Scientist: The target is an SCP2 domain-containing protein from Alphaproteobacteria. Its site is mostly helical, with neighbouring loops and a little strand, and the binder is a nanobody.

Target: MFDKIVNAVNEDAALVNQGKNLSCTFLIEIDSHANYITIKRGKMKGVVSGKFMMRRWDFAIRASETTWHKFWQPYPEPGYHDIFAMNRFEYCKIEGNIDILLSNIRYVKDLLAKPRLWKRVKAHD

Starting nanobody: DVQLVESGGGLVQPGGSLRLSCAASGFTIRDYVTGWFRQAPGKEREFIGAILDSRGSTFYAVSVKGRFTISRDNSKNTLYLQMNSLRPEDTAVYYCAAFDLDPYIPLSLRKYWGQGTLVTVSS

This is the structural model for those sequences.
Amino acid sequence: MFDKIVNAVNEDAALVNQGKNLSCTFLIEIDSHANYITIKRGKMKGVVSGKFMMRRWDFAIRASETTWHKFWQPYPEPGYHDIFAMNRFEYCKIEGNIDILLSNIRYVKDLLAKPRLWKRVKAHD
Amino acid sequence: DVQLVESGGGLVQPGGSLRLSCAASGFTIRDYVTGWFRQAPGKEREFIGAILDSRGSTFYAVSVKGRFTISRDNSKNTLYLQMNSLRPEDTAVYYCAAFDLDPYIPLSLRKYWGQGTLVTVSS
Repeated sequence: MFDKIVNAVNEDAALVNQGKNLSCTFLIEIDSHANYITIKRGKMKGVVSGKFMMRRWDFAIRASETTWHKFWQPYPEPGYHDIFAMNRFEYCKIEGNIDILLSNIRYVKDLLAKPRLWKRVKAHD
Repeated sequence: DVQLVESGGGLVQPGGSLRLSCAASGFTIRDYVTGWFRQAPGKEREFIGAILDSRGSTFYAVSVKGRFTISRDNSKNTLYLQMNSLRPEDTAVYYCAAFDLDPYIPLSLRKYWGQGTLVTVSS
């Protein structure tokens, strides 16, 4: 999954430009599985993944596999459509340097929504 | 010029309530991500909550969820923090913040802070 996100983000010139002033590392945790996403000037430099891995991150979004599965549905139900809605309903935890997240809220939302596009095509597995 | 001016801080007893205000000038509060942070002596600044968009979607830190409510009055260009069920650990300087969403502005120039208002929760 995250390998495809790198290409989807970096090939989207509008999204890269939207994040041109953002450089950070953030964590997407799926149960016990960590995915560290490094952004440099709006491009994804890479993803480092591992179980029970500990690395530096600026902010983190943590949730169960079930919650992320619902978030990545082609047309997610209300409450699972947005990381802040998920946080409000206690489906996920958002922590760390919230300043970076809030300053780049649209970029982060658009990046995280990328898998919905190919999941729409693959919804009929 | 962009300014954020907090008011409403003071001394309050545990279990009490207090309402903070943040008057904004030089920008339209509805068009920014706006929120509250606090800093207790000797501690790092702590995020409290924010209004994320023009529709008024909110996001709260776990430590204050259910006790604090953020609201906005667009006609007065003012952000509010209603604090209920106050505890001694809520004692801090409370800061209003605004985040410009323009992606062409460097990050160091997108953040605006007020000067802070002191809240003391003590018997």

Colleague: Numbering is sequential along each chain, with no antibody scheme. The structures and binding effects are all predictions and may be mistaken.

Scientist: Is S57→E/D100→S/L107→S bad news for binding?

Colleague: No, it's predicted good news, and this becomes the working design. In CDR2, position 57 gains a hydrogen bond to target A85's backbone, despite approaching the like-charged target D82. In CDR3, position 100 loses a faint contact, and 107 stops packing against target N21 and L22. No single mutation can take the credit.

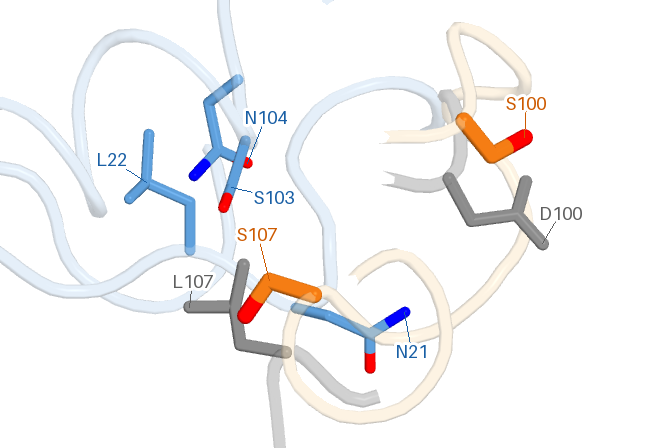
L107→S and D100→S near target N21, L22 and S103, with old side chains gray, new ones orange and target residues blue. In every panel, a dashed line is a polar contact in that particular model; the text follows the consensus of the predictions, so the two can differ.

Scientist: Is L101→Q an upgrade over the working design?

Colleague: Yes, a predicted upgrade, and it carries forward. This CDR3 leucine only grazes target I105, whereas glutamine hydrogen-bonds to target L102's backbone. Its amide probably supplies a polar partner that leucine cannot. Binder A50 also gains contact with target L102, and binder E57 trades its hydrogen bond for a salt bridge with target K109.

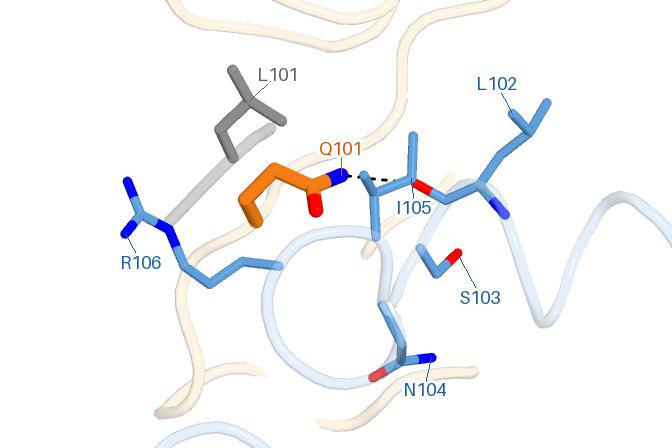
L101→Q beside target L102 and I105.

Scientist: Any binding benefit from Q101→T?

Colleague: None, it's a predicted liability. The bond to target L102 disappears, as does binder P103's bond to target N21. Threonine is polar but probably too short to reach.

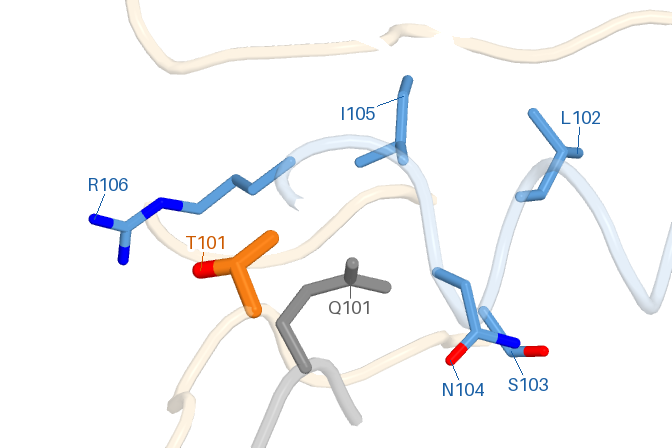
Q101→T beside target L102 and I105.

Scientist: Is V33→L/L52→N/Y104→D an upgrade or a downgrade?

Colleague: A large predicted downgrade. In CDR1, L33 keeps its packing and adds target F84. In CDR3, D104 turns contact with target K20 into a salt bridge. But in CDR2, N52 only skims target F84 and I105, where leucine sits snugly. Losing that hydrophobic cover may be the cost, though this design doesn't isolate it.

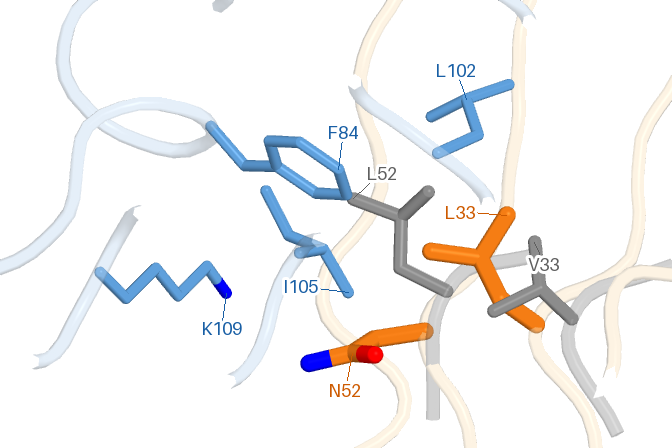
V33→L and L52→N near target F84, L102 and I105.

Scientist: Should Y104→M bind worse than the working design?

Colleague: No, it's expected to bind about the same, so tyrosine stays. Both side chains rest against target K20, suggesting that this contact needs no aromatic ring.

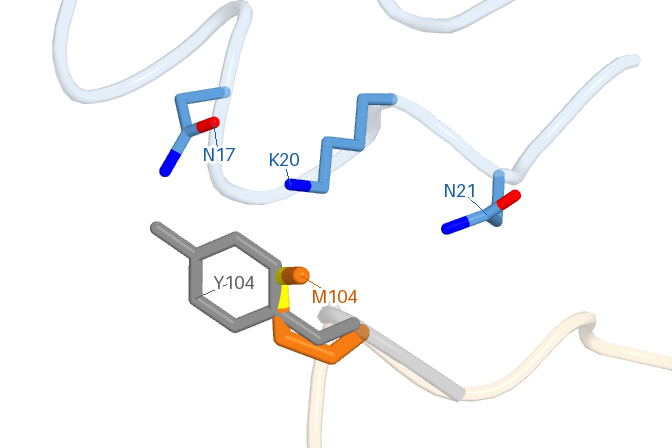
Y104→M near target N17, K20 and N21.

Scientist: Is Q101→V bad news for binding?

Colleague: Yes, bad news in the predictions. Valine's side chain cannot hydrogen-bond to target L102 and merely brushes target I105. Binder A50 and L52 lose packing contacts too.

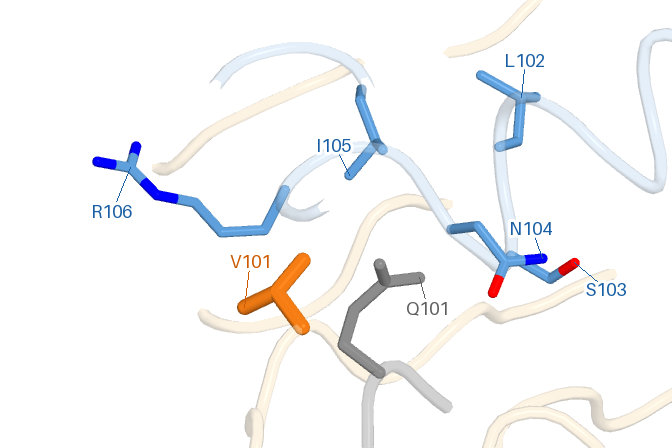
Q101→V beside target L102 and I105.

Scientist: Is F99→K an upgrade?

Colleague: No, a large predicted downgrade. This CDR3 phenylalanine lies against target D99 and L102. Lysine forms a salt bridge with that aspartate, but target L102 loses contact with binder positions 99, 33 and 50. The charge pair apparently cannot repay the loss of a hydrophobic cluster.

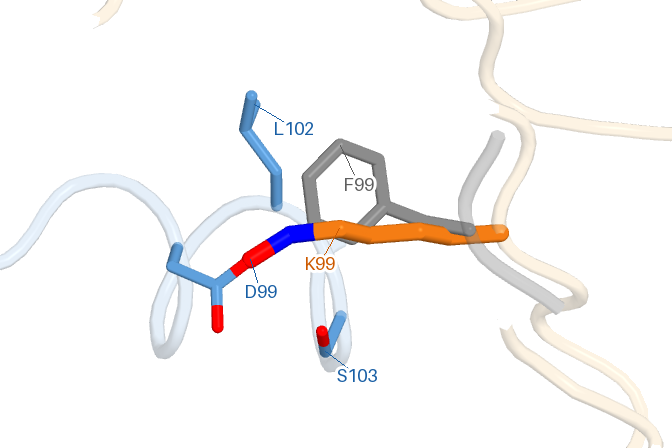
F99→K near target D99, L102 and S103.

Scientist: Any benefit from Q101→Y?

Colleague: None, it's a computed liability. Tyrosine reaches target I105 and R106 but gives up the bond to target L102's backbone, and binder A50 and L52 again lose contacts. Added bulk seems a poor substitute for a well-placed amide.

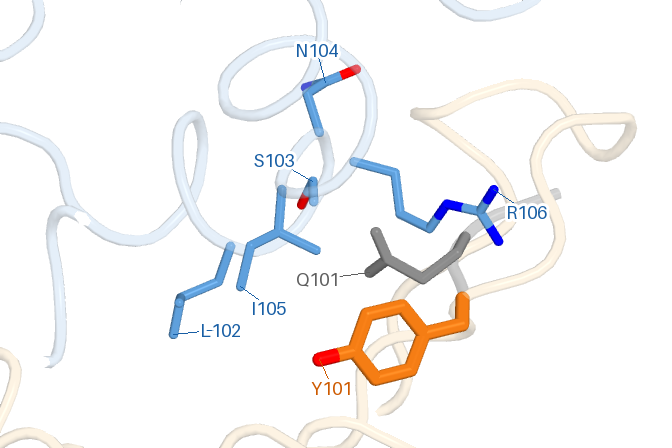
Q101→Y beside target L102, I105 and R106.

Scientist: Is F59→Y/P103→K/I105→H an upgrade or a downgrade?

Colleague: A steep downgrade, as modelled. In CDR2, Y59 preserves the ring's contacts with target F84, N87, I94 and I98. In CDR3, K103 loses proline's packing against target Q18 and its backbone bond to target N21, while H105 loses a glancing contact with that asparagine. Binder Y104 and S107 shed contacts as well, so the loop may be displaced, though no one mutation can be blamed.

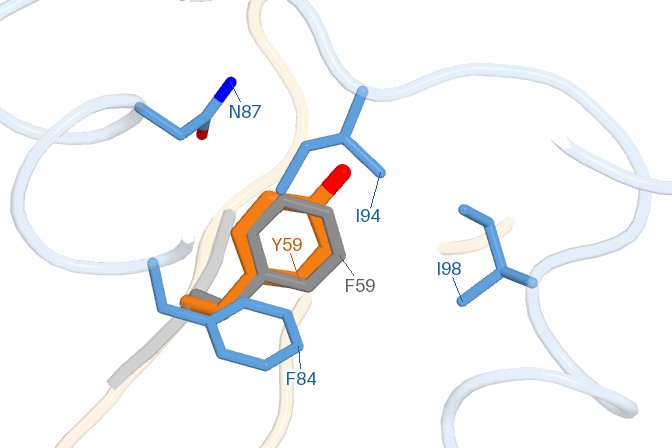
F59→Y among target F84, N87, I94 and I98.

Scientist: Should F99→H/Q101→V/S107→L bind worse than the working design?

Colleague: Yes, it's predicted to bind far worse. Histidine still touches target L102 and bonds to its backbone, but binder V33 and A50 lose that leucine. V101 and L107 forfeit hydrogen bonds to the backbones of target L102 and N21, respectively. Q101→V is unfavourable alone, and the other mutations appear to deepen the loss.

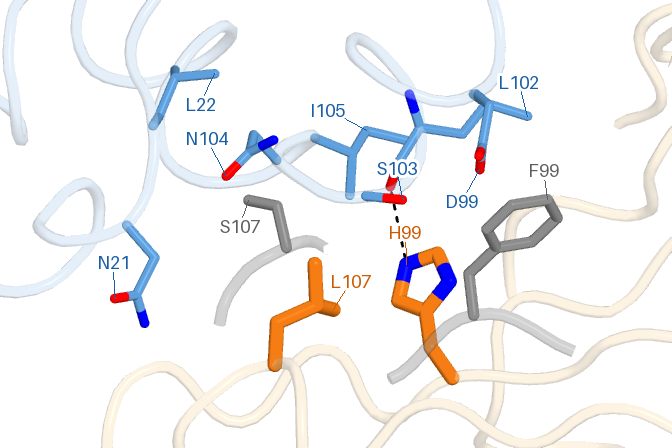
F99→H and S107→L near target N21, D99, L102 and S103.

Scientist: Is Q101→T/Y104→D/S107→L bad news?

Colleague: Neither good nor bad in the predictions, so the working design stands. T101 loses the bond to target L102, D104 gains a salt bridge with target K20, and L107 swaps a hydrogen bond for packing against target N21 and L22. Since Q101→T alone hurts, one or both of its companions probably compensate.

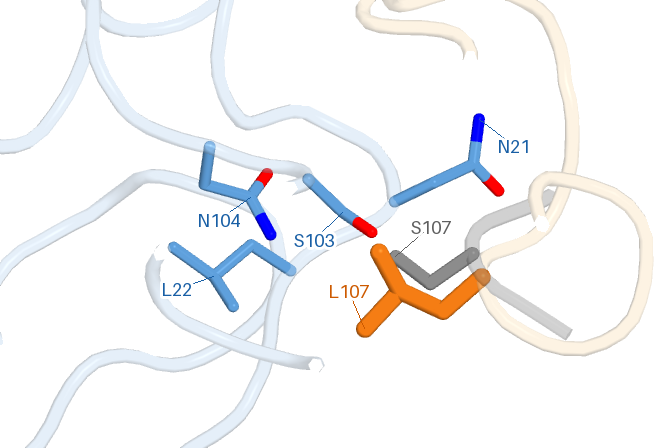
S107→L near target N21 and L22.

Scientist: Is E57→K/S100→D/Y104→L an upgrade?

Colleague: No, a large predicted downgrade. This design has no reliable modelled placement on the target, so contacts can't explain the result. Lysine at 57 might repel target K109, glutamate's former partner, but that is conjecture.

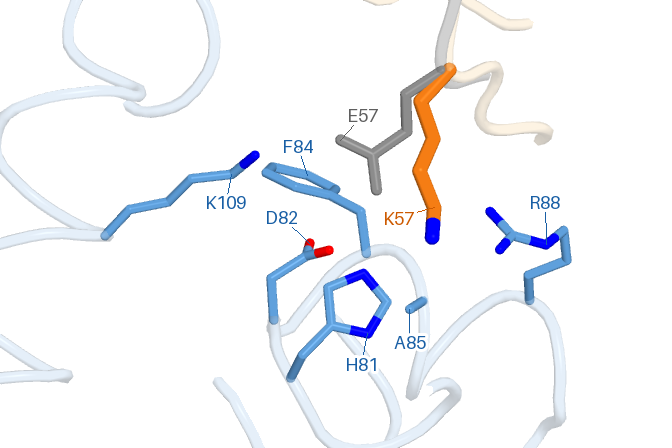
E57→K, laid onto the working design's pose, near target D82, R88 and K109.

Scientist: Any benefit from P103→S?

Colleague: No predicted benefit and no harm, so proline stays. Serine keeps both the packing against target Q18 and the backbone bond to target N21, suggesting that neither depends on proline's ring.

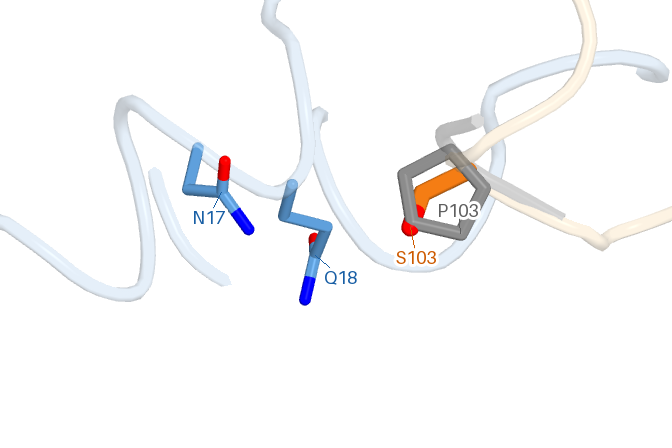
P103→S near target N17 and Q18.

Scientist: Is E57→A an upgrade or a downgrade?

Colleague: Neither, it's a predicted sideways move, and glutamate stays. Alanine loses the salt bridge with target K109 but removes a negative charge near target D82, while binder T58 gains a backbone bond to target R88. These effects may cancel.

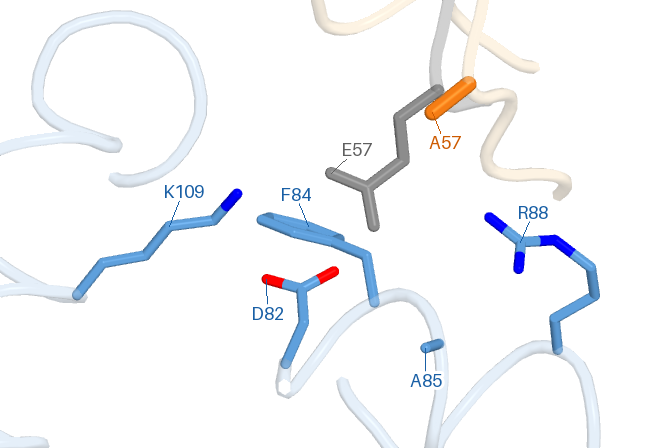
E57→A near target D82, R88 and K109.

Scientist: Should Y104→D alone bind worse than the working design?

Colleague: No, it's expected to bind better, and it carries forward. Tyrosine and methionine simply lean against target K20, whereas aspartate pairs with its positive charge, which likely explains the gain. This also points to V33→L, L52→N or both as the trouble in that earlier combination.

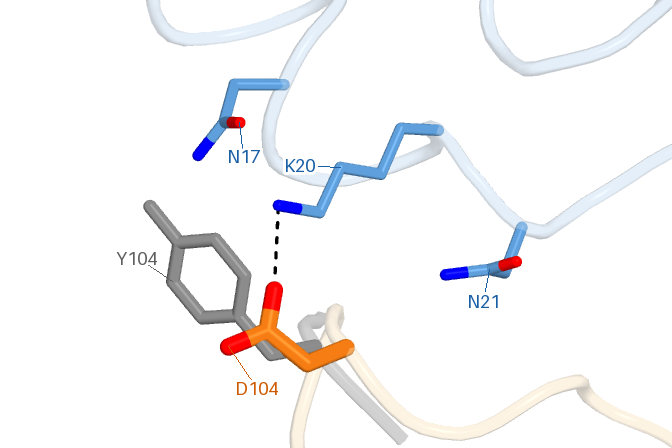
Y104→D near target N17, K20 and N21.

Scientist: Which design is best overall?

Colleague: The one carrying S57→E/D100→S/L101→Q/Y104→D/L107→S, which is predicted to bind far better than the start, with a confidently modelled interface.

Its sequence: DVQLVESGGGLVQPGGSLRLSCAASGFTIRDYVTGWFRQAPGKEREFIGAILDSRGETFYAVSVKGRFTISRDNSKNTLYLQMNSLRPEDTAVYYCAAFSQDPDIPSSLRKYWGQGTLVTVSS

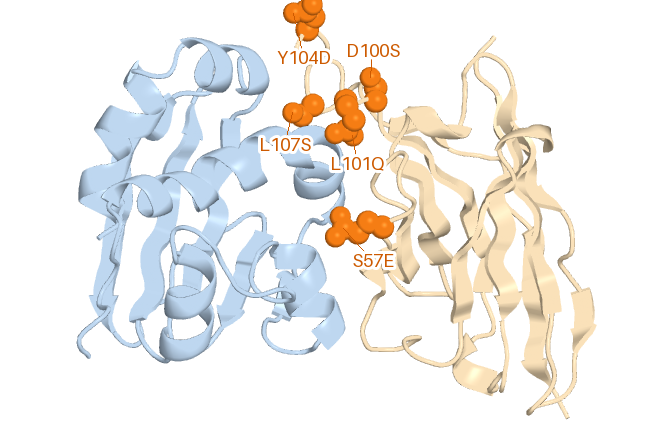
The whole final complex, with the target pale blue, the binder pale orange and side chains that differ from the start as orange spheres.

Scientist: What does this target want from a binder?

Colleague: The predictions favor hydrophobic cover over target F84, I98, L102 and I105, supplied by binder V33, F47, L52, F59 and F99. Around it they favor matched polar groups: glutamine at binder 101 for target L102's backbone, and aspartate at binder 104 for target K20. Binder K65 and K111 also pair with target E90 and D99, though no mutation tests them. There is some freedom at binder 57 and 103, which accept alanine and serine, respectively.

The predictions argue against lysine at binder 99 and threonine, valine or tyrosine at 101. Less certainly, since the evidence comes from combined mutations, they also discourage making binder 52 polar or putting lysine at 57 or 103.